A surface that mixes exposed hydrophobic side chains with acidic ones poses two problems at once: a binder has to cover the greasy parts without leaving nearby carboxylates stripped of water and partners. The target here, a phosphopantetheine attachment site family protein from Nocardiaceae, spreads such a mixture over short helices and loops.

Target sequence: MPITDWLTERVACYLDVPARDIDPTTPLAEIGIDSVSALSLCGEVEERWRIPADATLVFDYPTIAEIAGYLAGELAPQAAAS

The starting design, a helical minibinder of 91 residues: SVKNLEAFAEVFSGKDFMLLMYRLRENPEARDKFEELKKLINKYLKKGLSKKEFQEIANKMKDAIKRARKEVSDEELKELLDKIIELKENN

This is the structural model for those sequences.
Amino acid sequence: MPITDWLTERVACYLDVPARDIDPTTPLAEIGIDSVSALSLCGEVEERWRIPADATLVFDYPTIAEIAGYLAGELAPQAAAS
Amino acid sequence: SVKNLEAFAEVFSGKDFMLLMYRLRENPEARDKFEELKKLINKYLKKGLSKKEFQEIANKMKDAIKRARKEVSDEELKELLDKIIELKENN
Repeated sequence: MPITDWLTERVACYLDVPARDIDPTTPLAEIGIDSVSALSLCGEVEERWRIPADATLVFDYPTIAEIAGYLAGELAPQAAAS
Repeated sequence: SVKNLEAFAEVFSGKDFMLLMYRLRENPEARDKFEELKKLINKYLKKGLSKKEFQEIANKMKDAIKRARKEVSDEELKELLDKIIELKENN
């Protein structure tokens, strides 16, 4: 599953709305996510992707698209030499 | 911990805090205070905060909002400060 789709599904779950209603470029704060859900998302990211994630994740990367871009960068292989 | 996350949510719950942090992030004049607030919030989530540390967070938020020229009333800041102090008294 693409990282953006996974994040969108999680945010939609926290807000109890269909995932198709979530614009991944809208700040989480403007979509209406509260602080508890945003911090829960950080914990799910850390568990799912095994990347250290704390509150700075959602503060530094306030949109689903930005979080996905950060995760894609962290997960990218050091690929060309392999 | 769960208990610390719930106490944090009681003081900083809802969309208003998330909107405030986002607006501070977007304002270059508030960037140093935004970074300080992030560090203090993470410290709270990991180990809890003393009454003095709660007061420090509230003061830094007030300073950052003032420098960002956000139209946040003194009443909103006072309510946030009062919630931080109340959380400390309950922990």

Each candidate is made from the best design so far, the incumbent, and compared with it. Every structure, gain, loss and tie described here is a computational estimate, not a measurement.

## Candidate 1: Ser13→Gly

Ser13→Gly makes predicted binding stronger. At the end of the binder's first helix, serine only grazes the target's Ser35, and glycine grazes both Ser35 and Val36. Binder Phe17 meanwhile loses its packing against target Phe59. These contacts explain little, though glycine's flexibility may help the helix end settle against the target. This candidate becomes the incumbent.

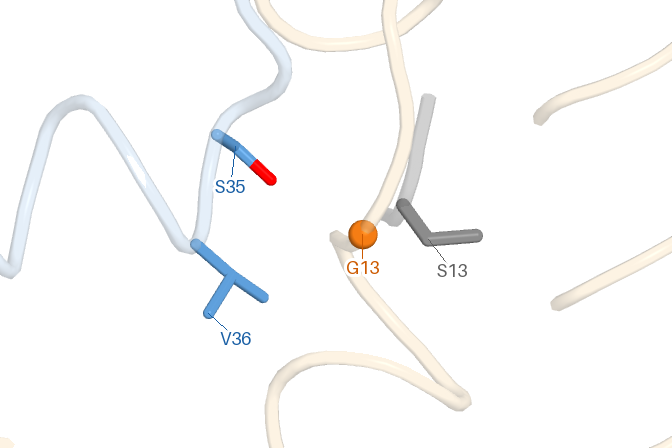
Ser13→Gly beside target Ser35 and Val36, with the old side chain in gray, the new residue in orange and the target's residues in blue. Dashes in these pictures mark polar contacts in a single prediction; the text follows the consensus of the predictions, so the two can differ.

## Candidate 2: Phe8→Trp

Here Phe8→Trp is examined, and it diminishes predicted binding. In helix 1, phenylalanine rests against the target's Leu39. Tryptophan keeps that contact and adds packing and a hydrogen bond with target Ser35. The extra contacts do not account for the loss; perhaps the larger ring fits awkwardly. Phe8 stays.

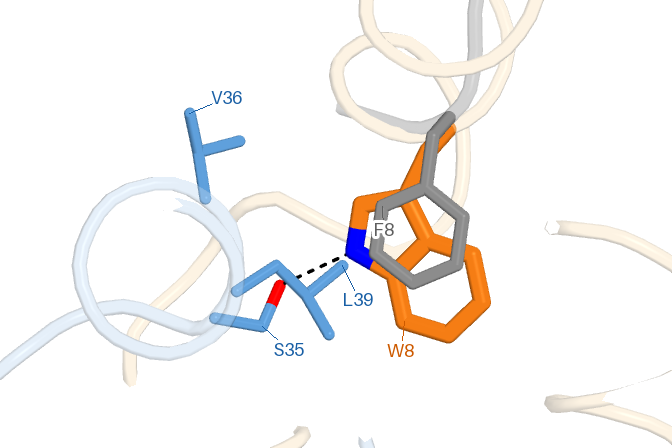
Phe8→Trp with target Ser35, Val36 and Leu39.

## Candidate 3: Arg25→Gln

Applied to this binder, Arg25→Gln is predicted to be highly detrimental to binding. From helix 2, arginine hydrogen-bonds to the target's backbone at Phe59 and Asp60, lies against its Pro62 and forms a salt bridge with its Glu66. The glutamine variant cannot be placed reliably, so its contacts are unknown. A smaller side chain may cover too little of this patch, and the mutation is dropped.

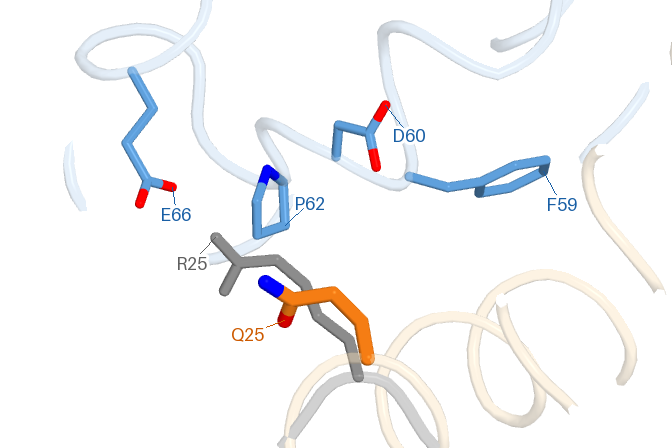
Arg25→Gln with target Phe59, Asp60, Pro62 and Glu66.

## Candidate 4: Gly14→Ala

A quick look at Gly14→Ala: it seems to hurt modelled binding. Either residue, in the loop after helix 1, makes a backbone-to-backbone hydrogen bond with target Ser35. Binder Phe17 regains target Phe59, but binder Lys15 and Tyr22 lose their packing against target Asp34 and Ala29, respectively. The added methyl may strain the turn and shift helix 2, so glycine remains.

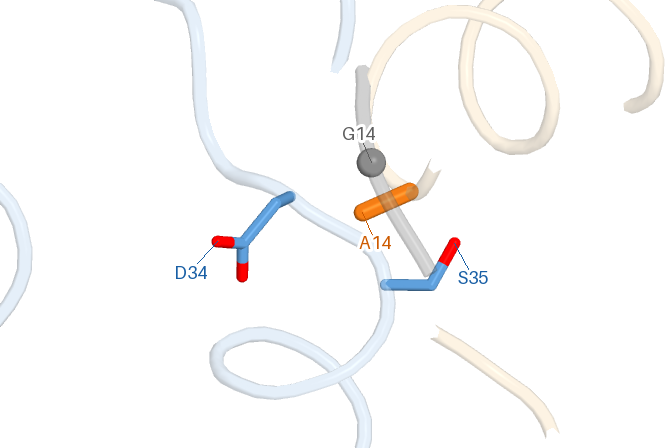
Gly14→Ala near target Asp34 and Ser35.

## Candidate 5: Leu19→Trp/Tyr22→Leu/Lys46→Tyr

Per the model, Leu19→Trp/Tyr22→Leu/Lys46→Tyr probably leaves recognition of the target intact. In helix 2, Leu19 only brushes target Ala29, whereas tryptophan bonds to its backbone and packs against it and neighboring Glu30. Leu22 keeps tyrosine's contacts with target Pro27, Ala29 and Pro62. Loop position 46, previously unengaged, now meets target Asp54 and bonds to the backbone of target Ala55.

Binder Phe17 also regains target Phe59, while binder Arg25 loses its bond to that residue's backbone. The broader interface brings no clear benefit, and the incumbent stands.

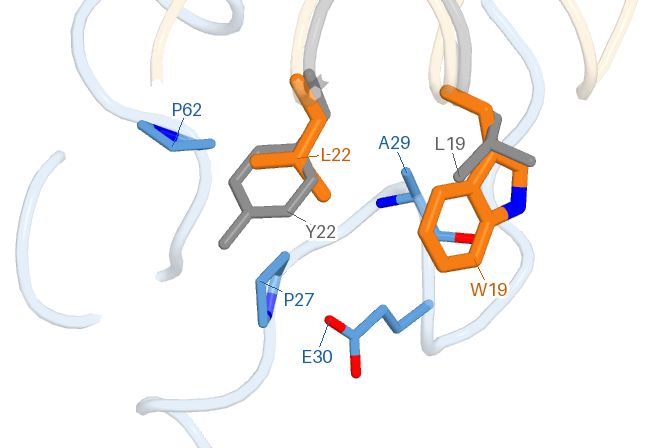
Tyr22→Leu and Leu19→Trp with target Pro27, Ala29, Glu30 and Pro62.

## Candidate 6: Val11→Ile/Met18→Phe/Asn59→Lys

Val11→Ile/Met18→Phe/Asn59→Lys makes computed binding weaker. Met18, in helix 2, sits among the target's Ala29, Ile33, Asp34, Ser35, Ala38 and Phe59. Phenylalanine keeps these, adds target Leu28 and Val58, and bonds through its backbone to Ser35. Binder positions 11 (helix 1) and 59 (helix 4) have no lasting target contact before or after. The contacts do not explain the decline, no single mutation can be blamed, and the set is discarded.

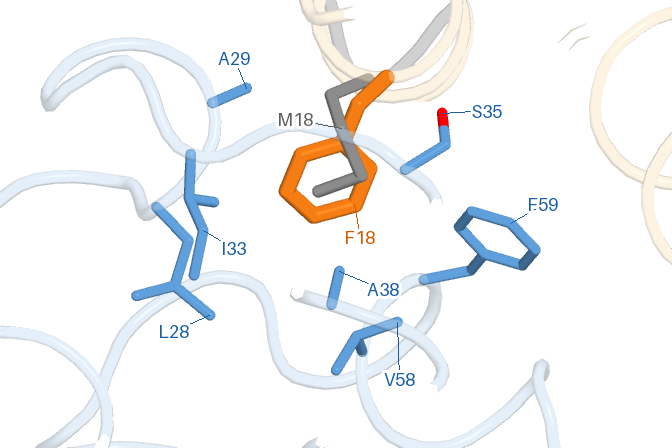
Met18→Phe among target Leu28, Ala29, Ile33, Ser35, Ala38, Val58 and Phe59.

## Candidate 7: Phe8→Leu

Here the mutation is Phe8→Leu, and predicted binding is diminished. Leucine gives up the ring's contact with target Leu39. Binder Phe12 also loses its hydrogen bond to target Ser35, Tyr22 its packing on target Ala29, and Arg25 its bond to target Phe59. With both a larger and a smaller replacement faring worse, phenylalanine appears well sized for this spot and is retained.

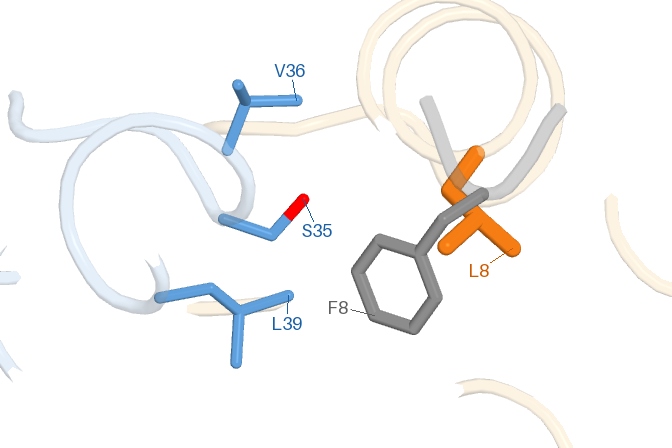
Phe8→Leu with target Ser35, Val36 and Leu39.

## Candidate 8: Phe12→His/Lys15→Trp/Lys38→Tyr

In this binder, Phe12→His/Lys15→Trp/Lys38→Tyr is predicted to be severely detrimental to binding. In the incumbent, the Phe12 backbone bonds to target Ser35, and Lys15 lies against target Gly32 and Asp34. Lys38, in helix 3, packs against target Thr56, Phe59 and Asp60, forming a salt bridge with the last. The variant yields no trustworthy complex and is rejected. Removing two positive charges beside aspartates could be costly, but this candidate cannot separate the three effects.

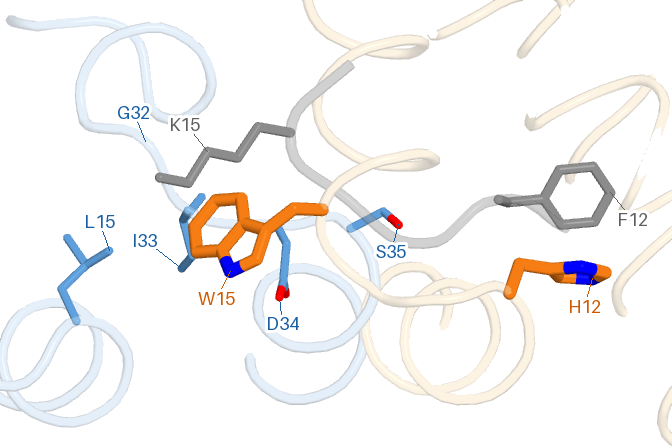
Lys15→Trp and Phe12→His, overlaid on the earlier design's pose, near target Leu15, Gly32, Ile33, Asp34 and Ser35.

## Candidate 9: Lys88→Ile

A quick pass on Lys88→Ile: it seems to help predicted binding. Neither residue holds a target contact from this position in helix 5. Elsewhere, binder Gly13 gains backbone-to-backbone hydrogen bonds with target Ser35 and Val36, while binder Phe8 lets go of target Leu39. The effect is presumably indirect, perhaps through the packing of the binder's own helices. This is the new incumbent.

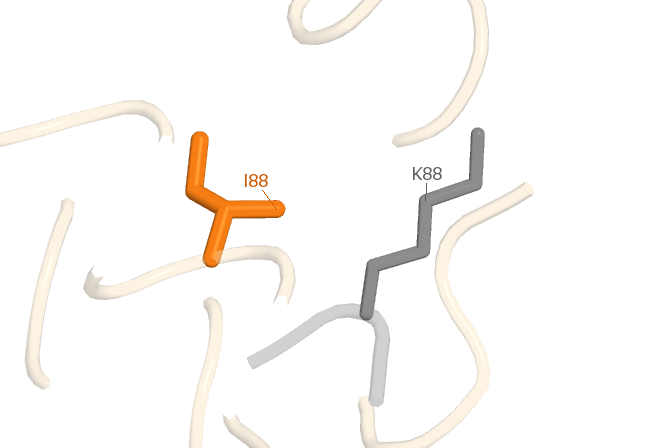
Lys88→Ile, with the old binder laid onto the new pose and no target residue close enough to draw.

## Candidate 10: Gly13→His/Arg23→Asn/Arg25→Trp

According to the model, Gly13→His/Arg23→Asn/Arg25→Trp probably leaves recognition about the same. His13 keeps the backbone bond to target Ser35 and trades the one to Val36 for packing. Asn23, in helix 2, loses arginine's salt bridge to target Glu30. Trp25 loses all of arginine's polar contacts but still covers target Pro62.

Set beside the glutamine result, this suggests that covering the proline may matter more than charge at position 25, although the accompanying mutations could mask a cost. None is carried forward.

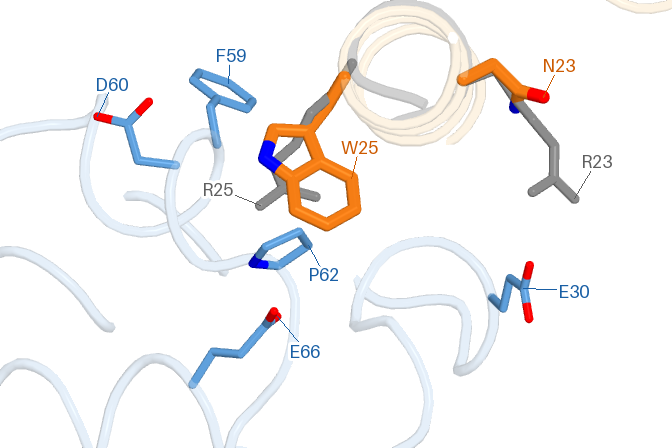
Arg25→Trp and Arg23→Asn with target Glu30, Phe59, Asp60, Pro62 and Glu66.

## Candidate 11: Lys38→Tyr

Lys38→Tyr makes predicted binding far weaker. Lysine lays its chain along target Thr56 and Phe59 and pairs its charge with target Asp60. With tyrosine, no dependable binding arrangement emerges, plausibly because a rigid, neutral ring cannot do both jobs. This mutation alone could account for candidate 8, though that does not clear the other two. Lys38 stays.

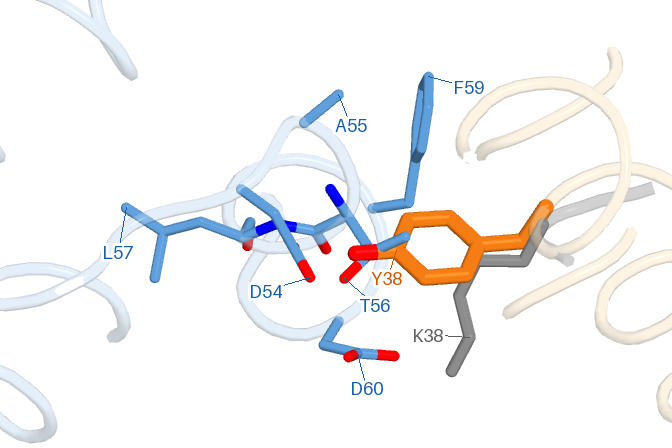
Lys38→Tyr, overlaid on the earlier design's pose, near target Asp54, Thr56, Phe59 and Asp60.

## Candidate 12: Met18→Gly

Here Met18→Gly is examined, and computed binding is greatly diminished. Methionine packs against the target's Ala29, Ser35, Ala38 and Val58, while glycine merely skims the first two. Hydrogen bonds from binder Phe12 to target Ser35 and from binder Asn42 to target Asp54 also disappear. Glycine probably leaves a cavity in the middle of the interface and may loosen helix 2. It is not kept.

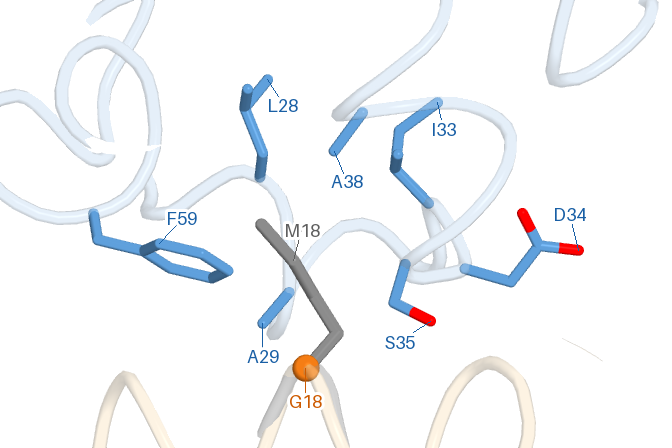
Met18→Gly among target Leu28, Ala29, Ile33, Asp34, Ser35, Ala38 and Phe59.

## Candidate 13: Phe17→Tyr

Applied to the incumbent, Phe17→Tyr is predicted to be very detrimental to binding. This helix 2 ring goes from grazing target Ser35 to packing against it, and binder Lys46 picks up target Leu39. However, binder Gly14 and Arg25 lose hydrogen bonds to target Ser35 and Asp60, respectively, and binder Phe34 leaves target Phe59. Making room for the hydroxyl may disturb the wider interface. The incumbent is unchanged.

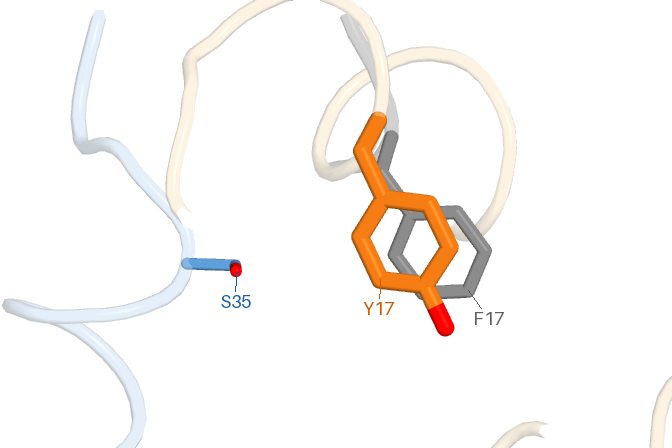
Phe17→Tyr beside target Ser35.

## Candidate 14: Phe12→Val/Met18→Phe/Lys46→Glu

In brief, Phe12→Val/Met18→Phe/Lys46→Glu seems to help modelled binding. Val12 keeps the backbone bond to target Ser35 but loses contact with target Leu39. Phe18 gives up methionine's backbone bond to Ser35, keeps its packing partners and adds the target's Leu28, Ile33, Asp34 and Phe59. Position 46 has no stable contact either way, and binder Tyr22 gains target Glu30.

Fuller packing by Phe18 is a tempting explanation, but the same mutation appears in the losing candidate 6, so the credit belongs to the combination. All three mutations enter the incumbent.

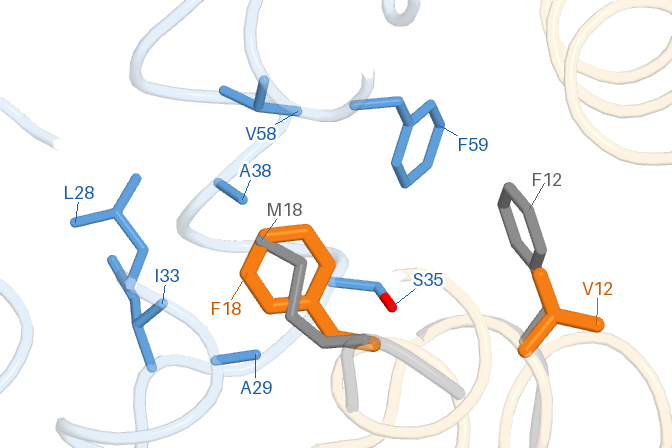
Met18→Phe and Phe12→Val with target Leu28, Ala29, Ile33, Ser35, Ala38, Val58 and Phe59.

## Candidate 15: Tyr22→Arg

Per the model, Tyr22→Arg probably impairs recognition severely. Tyrosine covers the target's Pro27, Ala29, Glu30 and Pro62, whereas the arginine variant finds no convincing placement. Since leucine is tolerated within candidate 5, this patch seems to prefer nonpolar surface to a charge, despite the nearby glutamate. Tyr22 remains.

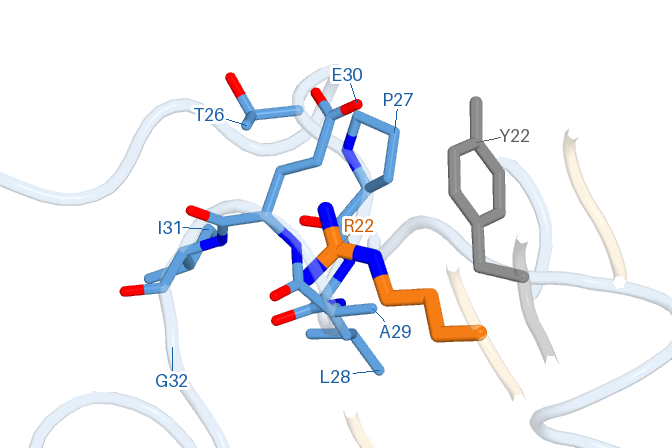
Tyr22→Arg, overlaid on the earlier design's pose, near target Pro27, Leu28, Ala29 and Glu30.

## Candidate 16: Phe17→Leu

Phe17→Leu makes expected binding weaker. The light touch on target Ser35 vanishes, binder Tyr22 loses target Ala29, and binder Asn42 gains target Thr56. Both replacements at position 17 do harm despite its scant direct contact, so phenylalanine may serve to hold neighboring binder residues in place. It is retained.

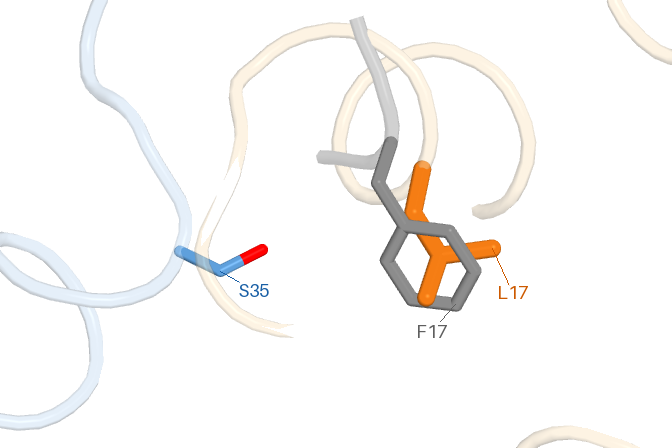
Phe17→Leu beside target Ser35.

## Candidate 17: Phe34→Tyr

Here Phe34→Tyr is tested, and predicted binding is essentially unaffected. This helix 3 ring still packs against target Phe59, and tyrosine adds hydrogen bonds to the target's backbone at Phe59 and Asp60 and to the Asp60 side chain. Those bonds may only repay the cost of taking polar groups out of water. The incumbent keeps Phe34.

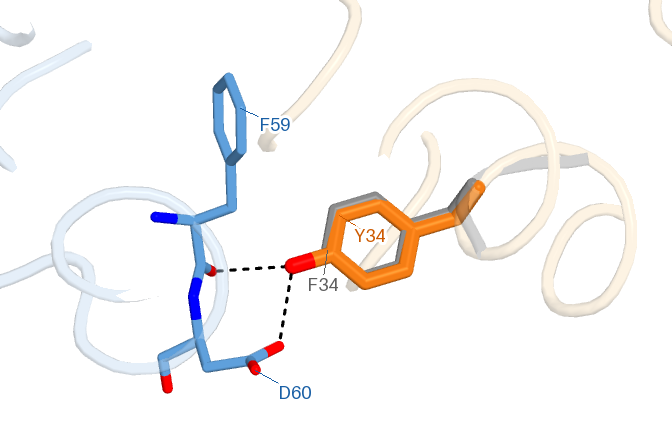
Phe34→Tyr with target Phe59 and Asp60.

## Candidate 18: Arg23→Asn

Applied alone, Arg23→Asn is predicted to be neutral for binding. Arginine's salt bridge to target Glu30 goes, and asparagine makes no lasting contact in its place. This agrees with candidate 10 and suggests that the ion pair is worth little, as is common where water competes for both charges. The mutation is not adopted.

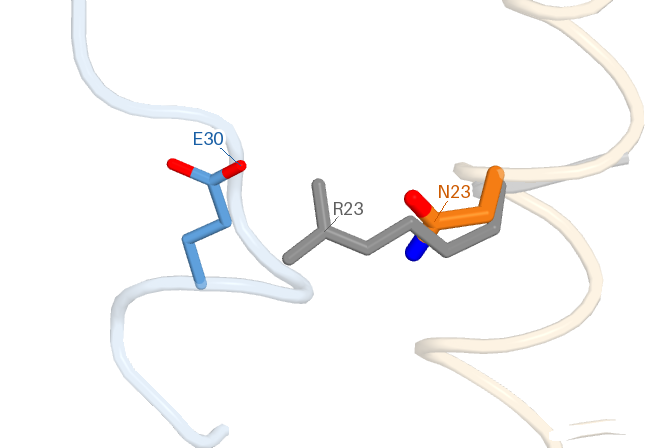
Arg23→Asn beside target Glu30.

## Candidate 19: Lys38→Arg

A quick pass on Lys38→Arg: it seems to hurt predicted binding badly. Lysine's packing and salt bridge give way to glancing contacts with target Thr56 and Asp60. Binder Arg25 also slips off target Pro62, while binder Arg23 gains packing against target Glu30. Positive charge alone is apparently insufficient, and the broad guanidinium group may not fit where lysine's compact tip does. Lysine is kept.

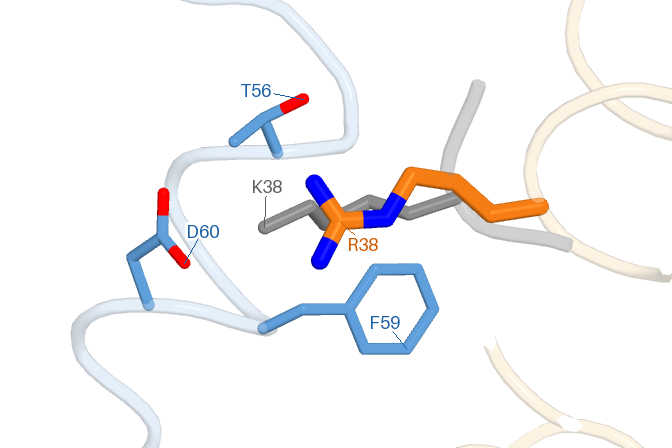
Lys38→Arg with target Thr56, Phe59 and Asp60.

## What the target asks of a binder

The best design overall is candidate 14, which carries Phe12→Val/Ser13→Gly/Met18→Phe/Lys46→Glu/Lys88→Ile and is predicted to bind far better than the start.

Its sequence: SVKNLEAFAEVVGGKDFFLLMYRLRENPEARDKFEELKKLINKYLEKGLSKKEFQEIANKMKDAIKRARKEVSDEELKELLDKIIELIENN

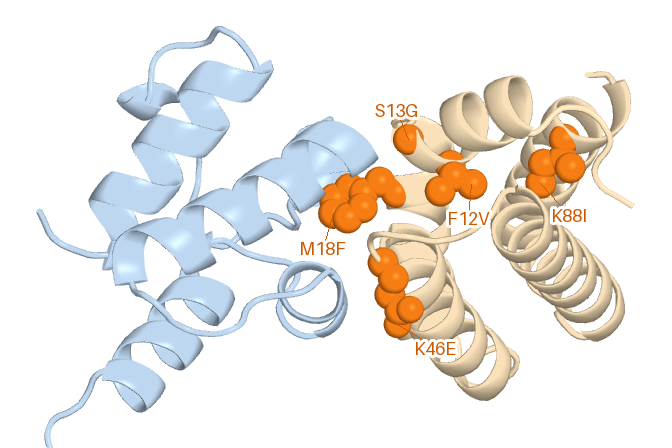
The whole final complex, with the target in pale blue, the binder in pale orange and the side chains that differ from the start as orange spheres.

The predictions favor a large hydrophobic side chain at binder position 18, facing the target's Leu28, Ala29, Ile33, Ala38 and Val58. Beside it, binder Met21, Phe34 and Ile41 gather around target Phe59, and binder Leu45 covers target Leu39. Position 38 favors lysine over both alternatives tried, combining slender packing with a salt bridge to target Asp60. Position 22 appears to need nonpolar surface, and position 25 a side chain large enough to cover target Pro62.

Around target Ser35 and Val36, the modelled hydrogen bonds come from the binder's backbone at positions 12 to 14, with glycine preferred to serine at 13 and to alanine at 14. Phenylalanine is favored at binder positions 8 and 17, possibly as structural support.

The predictions argue against emptying position 18, putting arginine at 22 or glutamine at 25, and replacing binder Lys38 or Phe17 even with a close relative. Extra hydrogen bonds and peripheral salt bridges earn little here, so the fit of these central side chains comes first.